# Side-chain substitutions in a nanobody against a DUF1826 protein

The target was a DUF1826 domain-containing protein from Oceanospirillaceae.

Target sequence: MAAAELVGSNVYVKSHQSEDNHITGDSPEVLTTIYEEPINLVILQRSLPDEVTSYCQKLVDNNPNFNLRSVLNNQTPTQSLTSLLPNLVGQSAFIEDLALLLDMYSCLFDLGEVGLRLQVLDRAMCPRFHTDKLGCRLVSTYYGQGTEWLGNCGVDRSKLGAGNMGLSDDESGLYPHAASIQQASKGDVVLLKGDGWHGNDGLGAVHRSPALTSGEKRVVVTMDFA

Starting nanobody sequence: QVQLVESGGGLVQAGGSLRLSCAASESISNFHSLGWFRQAPGPEREFVATIRRRNDIKYYRNSVKGRFTISRDNAKNTVYLQMNNMKPEDTAVYYCAATKDRSLFLLLKYRYWGQGTQVTVSS

Here is the predicted structure of the unmutated complex.
Amino acid sequence: MAAAELVGSNVYVKSHQSEDNHITGDSPEVLTTIYEEPINLVILQRSLPDEVTSYCQKLVDNNPNFNLRSVLNNQTPTQSLTSLLPNLVGQSAFIEDLALLLDMYSCLFDLGEVGLRLQVLDRAMCPRFHTDKLGCRLVSTYYGQGTEWLGNCGVDRSKLGAGNMGLSDDESGLYPHAASIQQASKGDVVLLKGDGWHGNDGLGAVHRSPALTSGEKRVVVTMDFA
Amino acid sequence: QVQLVESGGGLVQAGGSLRLSCAASESISNFHSLGWFRQAPGPEREFVATIRRRNDIKYYRNSVKGRFTISRDNAKNTVYLQMNNMKPEDTAVYYCAATKDRSLFLLLKYRYWGQGTQVTVSS
């Protein structure tokens, strides 16, 4: 076996930010590291095209309560998306990016269909740190603050849920410092392996929605197994 | 036997442009994905850009996004990489590769490889 073939995966495992259970990289192949057993959270860092950002600003301004939930076929996602989204300047660019994320997720997990949710939010939907019961979720923030998360070295999982004894996340001992909280940036693609992944019970990625201040909005997309 | 043949490599000054071509011996619509990888001096061959059969979806390594464009011409069985605003760090042997597998970006899943073409960017 030639070392180049194994190393040629171009996986960003060498960031060593993953000594816990997470990997961050700036190239799409980093997403495949979600299949490595100790890894439960992967971040693909990226910048959004200006036209996508502009569309999201218009979406927030014109459709502040927008909430889309759909199951999409990976063969014709562009046709499905056009009729589902507000017809605002920049729609084509936004649809291209959303189709890119759908292709990433469906190909990564070999899915014929993807459960899509796209929302404009004015508050945190899931404000407490938790793990998902599902296999693996994709989350990306098109506008506003990204998902907050804790690495294994920064979390005491006994304090999740009922284990917090009624105390808030910052009082329960869930994490030792505010600096333990990590946050994805706008445009980042985040994979969150859940407790429902085979062999991952009790090991899911610990994450929450960011708290939003008065007047603050967030545009977030999630993808799940359909 | 599938053959992929790269052409268009060479020497270019920083800020310049090159266009690589990859001619396939069979219809490129037979592959789920085709793309470009590169190997600089050092141990790792890295992803550069791929284009998917369905919907022409394109993926780029972050360091080349906005500067490089992948495209294909089904009639000519050819995939192209237009490289603009080139930098010394783009210097590498560039390989065309293809896969019939749905897996995203796994180098081991790219079964068909060209011989490579040298690209050198002088400062």
């Amino acid at each position: 076996m030639a070392a180049a073939e194994l190393v040629g995966s171009n996986v960003y495992v060498k960031s060593h930010q993953s000594e816990d259970n997470h990997i961050t990289g700036d190239s799409p192949e980093v997403l495949t590291t979600i299949y490595e057993e100790p890894i439960n959270l992967v971040i693909l860092q990226r910048s959004l095209p200006d036209e996508v950002t502009s569309y999201c600003q218009k979406l927030v301004d014109n459709n502040p309560n927008f909430n889309l939930r759909s199951v999409l076929n990976n063969q014709t996602p562009t046709q499905s998306l056009t009729s589902l989204l507000p017809n605002l300047v920049g729609q084509s660019a936004f649809i291209e990016d959303l189709a890119l994320l759908l292709d990433m997720y469906s190909c990564l997990f070999d899915l014929g269909e993807v459960g899509l949710r796209l929302q404009v939010l004015d508050r945190a939907m899931c404000p407490r740190f938790h793990t998902d019961k599902l296999g693996c979720r994709l989350v990306s923030t098109y506008y506003g603050q990204g998902t907050e998360w804790l690495g294994n070295c920064g979390v005491d999982r006994s304090k999740l849920g009922a284990g917090n004894m009624g105390l808030s996340d910052d009082e329960s001992g869930l994490y030792p410092h505010a600096a333990s909280i990590q946050q994805a940036s706008k445009g980042d693609v985040v994979l969150l392996k859940g407790d429902g992944w085979h062999g991952n019970d009790g090991l899911g990625a610990v994450h929450r929605s960011p708290a939003l201040t008065s007047g603050e909005k967030r545009v977030v997309v999630t993808m799940d197994f359909a | 036997q599938v053959q992929l043949v790269e052409s268009g490599g060479g020497l270019v000054q920083a800020g310049g442009s090159l266009r690589l071509s990859c001619a396939a011996s069979e219809s490129i619509s037979n592959f789920h994905s085709l793309g470009w990888f590169r190997q600089a001096p050092g141990p790792e061959r890295e992803f550069v850009a791929t284009i998917r059969r369905r919907n022409d979806i394109k993926y780029y390594r972050n360091s080349v996004k906005g500067r490089f464009t992948i495209s294909r011409d089904n009639a000519k069985n050819t995939v192209y990489l237009q490289m603009n605003n080139m930098k010394p760090e783009d210097t590498a042997v560039y390989y065309c590769a293809a896969t019939k597998d749905r897996s995203l970006f796994l180098l081991l899943k790219y079964r068909y490889w060209g011989q490579g073409t040298q690209v050198t960017v002088s400062s």

Every structure and binding outcome here was predicted from a modelled interface, and none was measured.

## Design 1: R52L

Leucine replaced Arg52 in the binder's CDR2 (numbering is sequential along each chain), which had formed a salt bridge with target Asp103. In essence, R52L pushed predicted binding sharply downward. No reliable pose emerged, probably because a hydrocarbon side chain could not pair with the carboxylate.

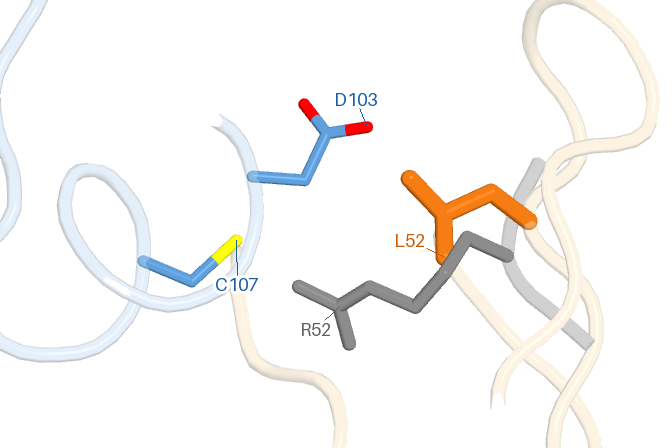
R52L beside target Asp103 and Cys107, with the old side chain gray, the new one orange and target residues blue. The close-ups each come from a single predicted structure, whose polar contacts are dashed; the text counts only contacts that most of the models share.

## Design 2: R52Y and L104I

Tyrosine replaced the same arginine, while CDR3 Leu104, which rested against target Cys107, became isoleucine. The pair was computed to be strongly detrimental. The binder could not be placed with confidence. Loss of the positive charge was again a plausible cause, although neither substitution was tested alone.

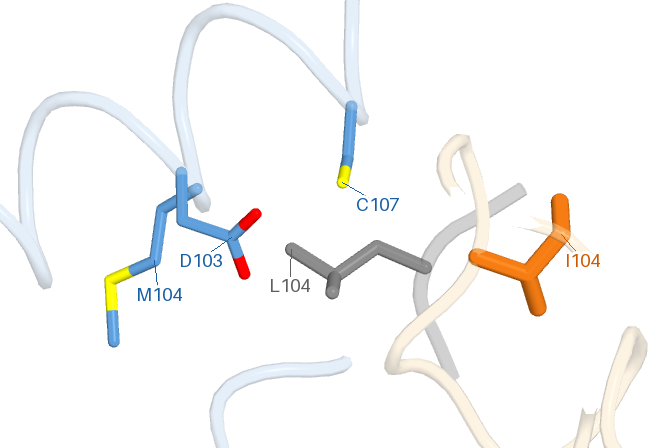
L104I with target Asp103, Met104 and Cys107.

## Design 3: R52V

Arg52, the partner of target Asp103, next became a small, branched valine. Predicted engagement of the target waned, and the pose was uncertain. Like leucine and tyrosine, valine offered no charge, suggesting that this site depended on the ion pair.

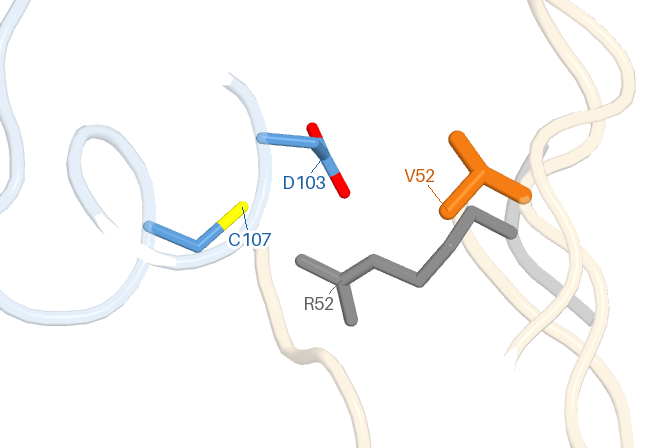
R52V with target Asp103 and Cys107.

## Design 4: I57Y

Tyrosine replaced CDR2 Ile57, which lay against Leu100 and Asp103 on a target helix. The I57Y form was predicted to perform far worse than the working design, still the starting sequence. No dependable pose was found; the ring may have been too bulky to fit beside the helix.

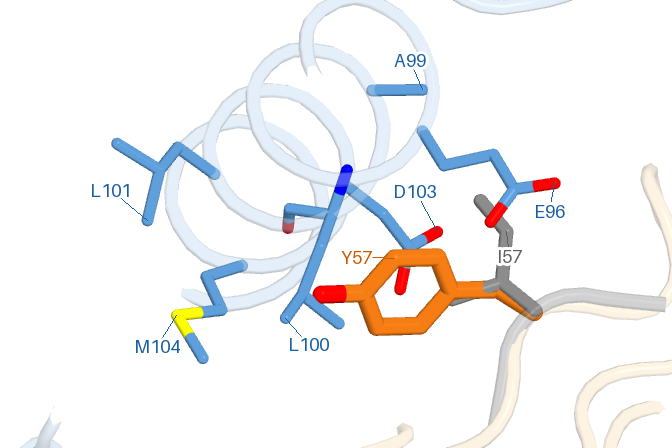
I57Y overlaid on the earlier pose, near target Ala99, Leu100, Asp103 and Met104.

## Design 5: Y59L and L108A

CDR2 Tyr59, changed here to leucine, had covered target Leu100, Asp103 and Met104, hydrogen-bonding to Asp103 and the Met104 backbone. Binder Leu108, changed to alanine, had no persistent contact. Together they greatly reduced predicted affinity and left the pose unresolved. Leucine could not supply the tyrosine's hydroxyl, a likely cost, though L108A might also have disturbed CDR3.

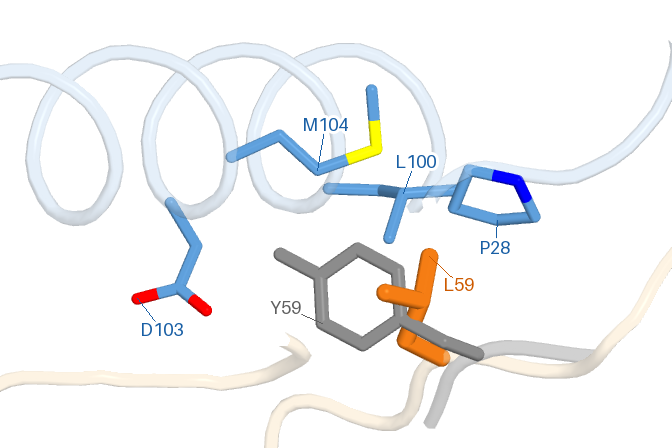
Y59L with target Pro28, Leu100, Asp103 and Met104.

## Design 6: L106S

Serine replaced CDR3 Leu106, which leaned on target Thr32. The change was predicted to stabilize binding, and this became the working design. Ser106 made no lasting contact, but the pose shifted, settling binder Arg52 against target Asp103 and binder Leu104 against target Leu108. The smaller side chain perhaps let other residues seat more closely.

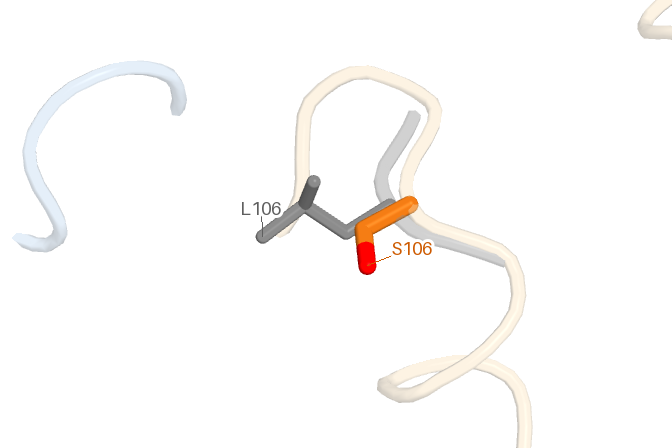
L106S, with the old binder overlaid on the new pose and no target residue near enough to draw.

## Design 7: R54T, Y59Q, R102P and F105H

Four binder residues changed together. Arg54 had touched target Gln75 and hydrogen-bonded to the flanking backbone, while Tyr59 spanned target Pro28 and the Asp103 helix. Arg102 had formed a salt bridge with target Asp110 and a hydrogen bond to the Leu111 backbone, and Phe105 lay on target Pro28 and Glu29.

The combination drove predicted binding steeply down. No credible pose remained, and with so much charged and aromatic contact altered, no single substitution could be blamed.

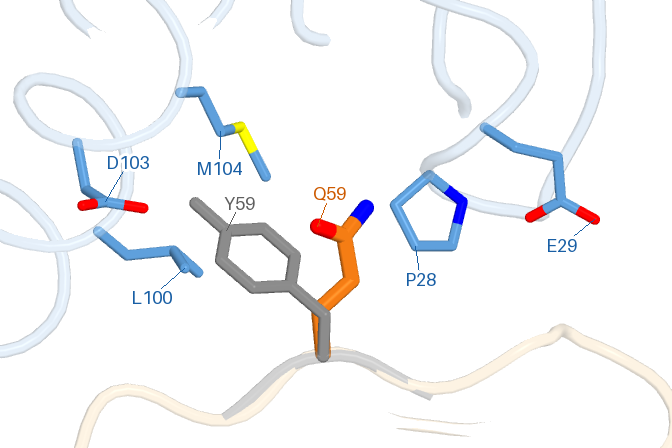
Y59Q overlaid on the earlier pose, near target Pro28, Leu100, Asp103 and Met104.

## Design 8: N55D

Aspartate replaced CDR2 Asn55, which hydrogen-bonded to target Thr78. The prediction judged this severely detrimental and gave no trustworthy pose. Aspartate kept the shape but lost the amide's donor group, and its charge may have been unwelcome near an acidic surface.

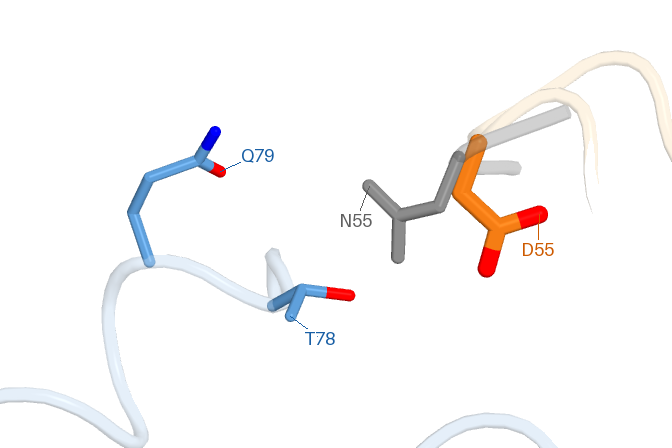
N55D overlaid on the earlier pose, near target Thr78 and Gln79.

## Design 9: I57L and R102N

Binder Ile57, on target Leu100 and Asp103, became leucine. Binder Arg102, which paired with target Asp110 and touched Asn74, Cys107 and Leu111, became asparagine. Modelled engagement intensified, and both substitutions entered the working design.

Leu57 additionally reached target Ala99, whereas Asn102 kept only Cys107. A shift in pose brought binder Phe105 onto target Thr32 but broke several contacts, including binder Tyr59's hydrogen bond to target Met104. The new packing may have outweighed the polar losses, though the contacts did not clearly explain the gain.

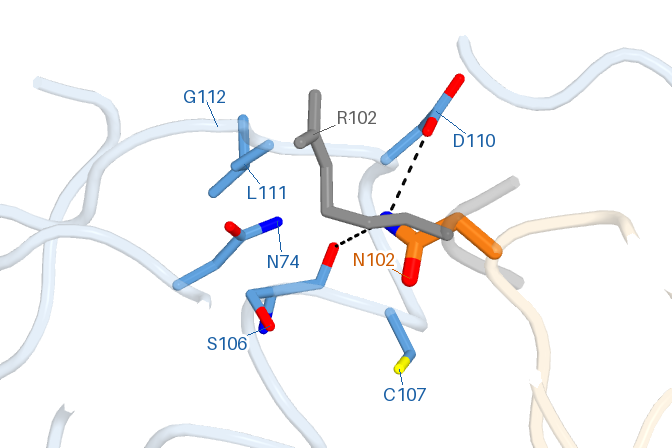
R102N with target Asn74, Cys107, Asp110 and Leu111.

## Design 10: S29F

Phenylalanine replaced CDR1 Ser29, which had no regular partner on the target. This form fared far worse in the prediction than the working design. Phe29 found no partner either, yet the binder moved, separating its Asn102 from target Cys107 and its Phe105 from target Thr32. The ring presumably acted indirectly, through loop shape.

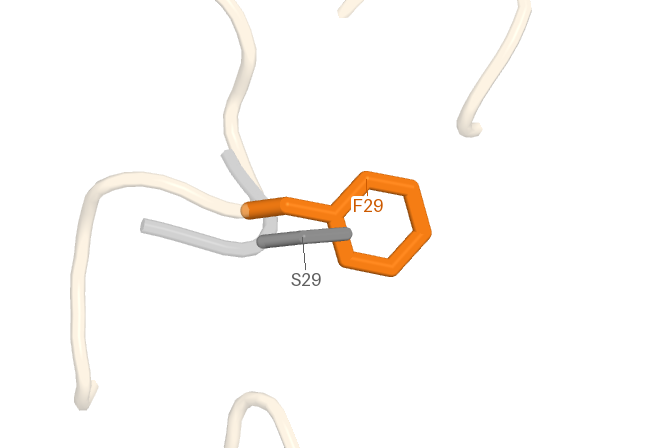
S29F, with no target residue near enough to draw.

## Design 11: N102R and L104P

Binder Asn102, touching target Cys107, reverted to arginine, and binder Leu104, touching target Met104 and Cys107, became proline. For the modelled complex, this was an affinity-reducing change.

Arg102 regained target Asp110, but Pro104 only grazed Cys107. In the shifted pose, framework Arg61 switched its salt bridge from target Glu29 to Asp26, and framework Lys65 approached target Arg46. Thinner packing and repulsion between like charges may have offset the restored ion pair.

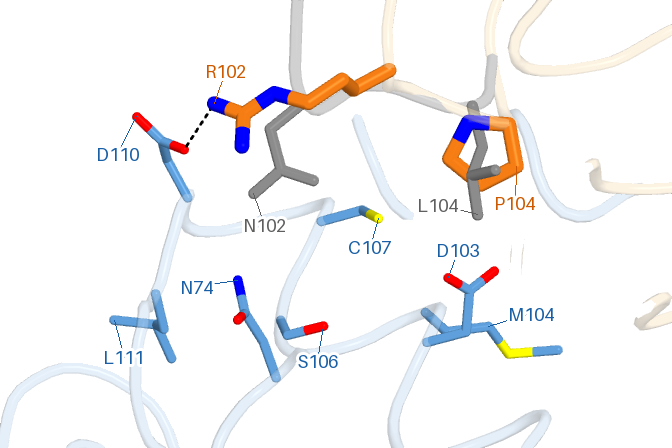
N102R and L104P with target Met104, Cys107 and Asp110.

## Design 12: R54K and L107I

Lysine replaced binder Arg54, which rested on target Gln75, and isoleucine replaced binder Leu107, which brushed target Ser9. The computed verdict was strongly destabilizing for binding. The pose moved, with Lys54 hydrogen-bonding to the backbone of target Asn74 and Ile107 holding no stable contact. Arginine's flat guanidinium may have packed better than lysine's amine, but the two substitutions were not separated.

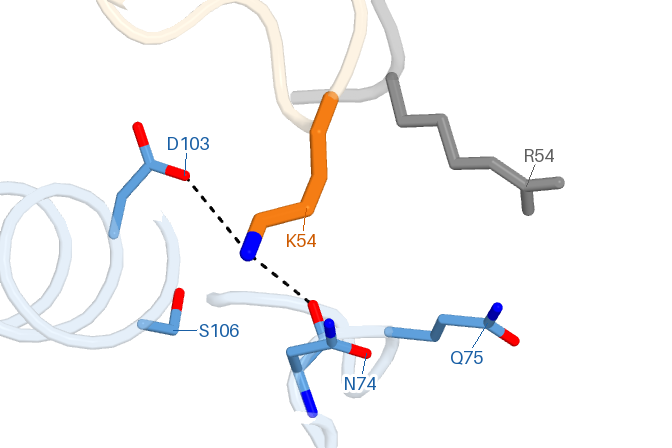
R54K with target Asn74 and Gln75.

## Design 13: L57I and L107I

Binder Leu57, on target Ala99, Leu100 and Asp103, and binder Leu107, just reaching target Ser9, both became isoleucine. Overall, this moved predicted binding downward.

Ile57 retained only Asp103, Ile107 had no steady partner, and binder Leu104 left target Met104. The lost hydrophobic contact possibly mattered more than the gains, in which binder Arg52 met target Cys107 and binder Tyr59 recovered its hydrogen bond to the target backbone.

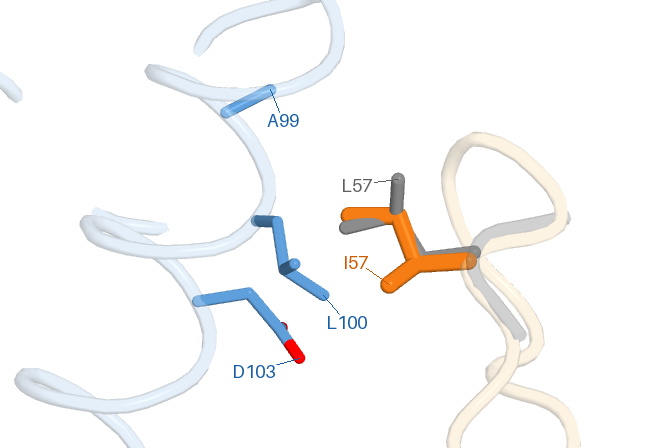
L57I with target Ala99, Leu100 and Asp103.

## Design 14: L57I, N102R, L104P and L107I

The substitutions of designs 11 and 13 were combined. Binder Leu57, Asn102 and Leu104 had lined the target helix from Ala99 to Cys107, while binder Leu107 skimmed target Ser9. The set was computed to be beneficial, and all four were carried forward.

In a new pose, Arg102 lay along target Asn74, Ser106, Cys107 and Asp110. It supplemented the Asp110 salt bridge with hydrogen bonds to the side chain of target Ser106 and the backbones of Ser106 and Leu111. Binder Ile57 touched target Asp103, Pro104 sat on target Cys107, and Ile107 grazed target Glu29. Binder Tyr59 regained target Pro28 and the Met104 hydrogen bond, while Arg61 again switched to target Asp26.

Two separately unfavorable pairs thus helped together, perhaps because their joint pose gave the arginine a full hydrogen-bond network.

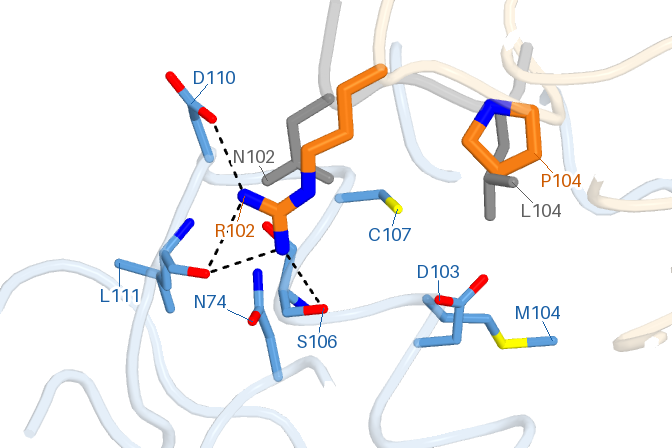
N102R and L104P with target Asn74, Ser106, Cys107, Asp110 and Leu111.

## Design 15: H32D and K100R

CDR1 His32, in marginal contact with target Cys107, became aspartate, and CDR3 Lys100, with no consistent contact, became arginine. Predicted engagement strengthened, and both were kept. Neither new residue held onto the target, although binder Ile57 recovered target Leu100. An indirect effect on the loops was possible, but the contacts left the gain largely unexplained.

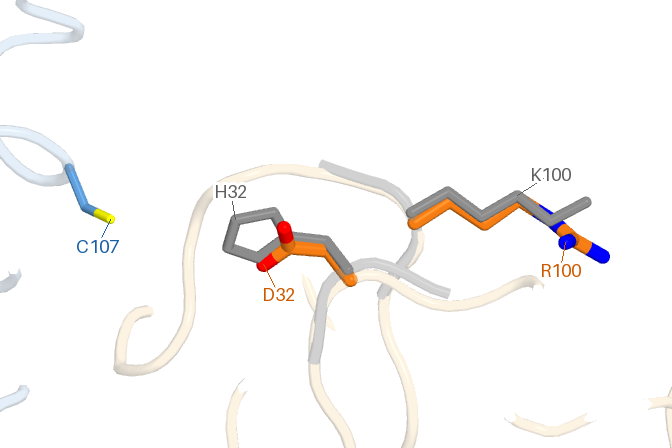
H32D and K100R with target Cys107.

## The final design and the target's preferences

Design 15 was the best overall, with a confidently modelled interface and far better predicted binding than the start. It carried H32D, K100R, L104P, L106S and L107I, positions 57 and 102 having returned to their original residues.

Final sequence: QVQLVESGGGLVQAGGSLRLSCAASESISNFDSLGWFRQAPGPEREFVATIRRRNDIKYYRNSVKGRFTISRDNAKNTVYLQMNNMKPEDTAVYYCAATRDRSPFSILKYRYWGQGTQVTVSS

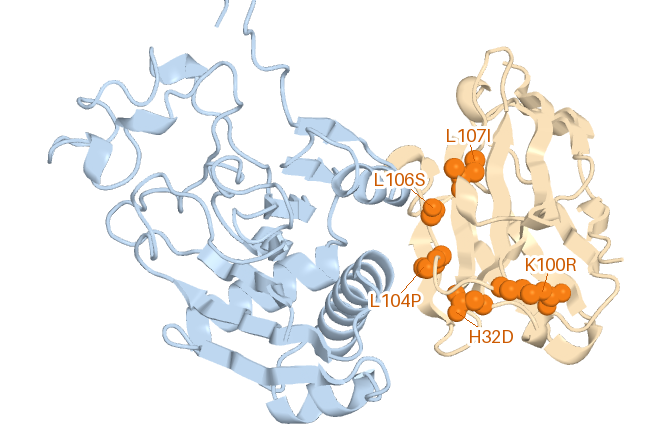
The final complex, with the target pale blue, the binder pale orange and side chains that differ from the start as orange spheres.

The predictions favored a binder that met the target's acidic helix with positive charge: Arg52 for target Asp103, and Arg102 for target Asp110 and the nearby backbone, although asparagine served at 102 in another context. Alongside these they favored an aliphatic residue at 57 against target Leu100, and Tyr59 for both packing and hydrogen bonding.

In the final model, binder Phe105 spread its ring between the target's Pro28–Thr32 stretch and its Met104 and Leu108. Binder Pro104 covered target Cys107, and Arg54 rested on target Gln75. Framework Phe47, Arg61 and Asn62 engaged the target around Asp26 and Pro28. At binder position 106, a small serine was preferred to leucine.

The predictions disfavored uncharged residues at binder position 52, aromatic bulk at 57 or 29, aspartate at 55, and the combinations that replaced Tyr59 or Arg54. Pro104 and Ile107 were favored only when introduced together with Ile57 and Arg102, so these were best treated as a set.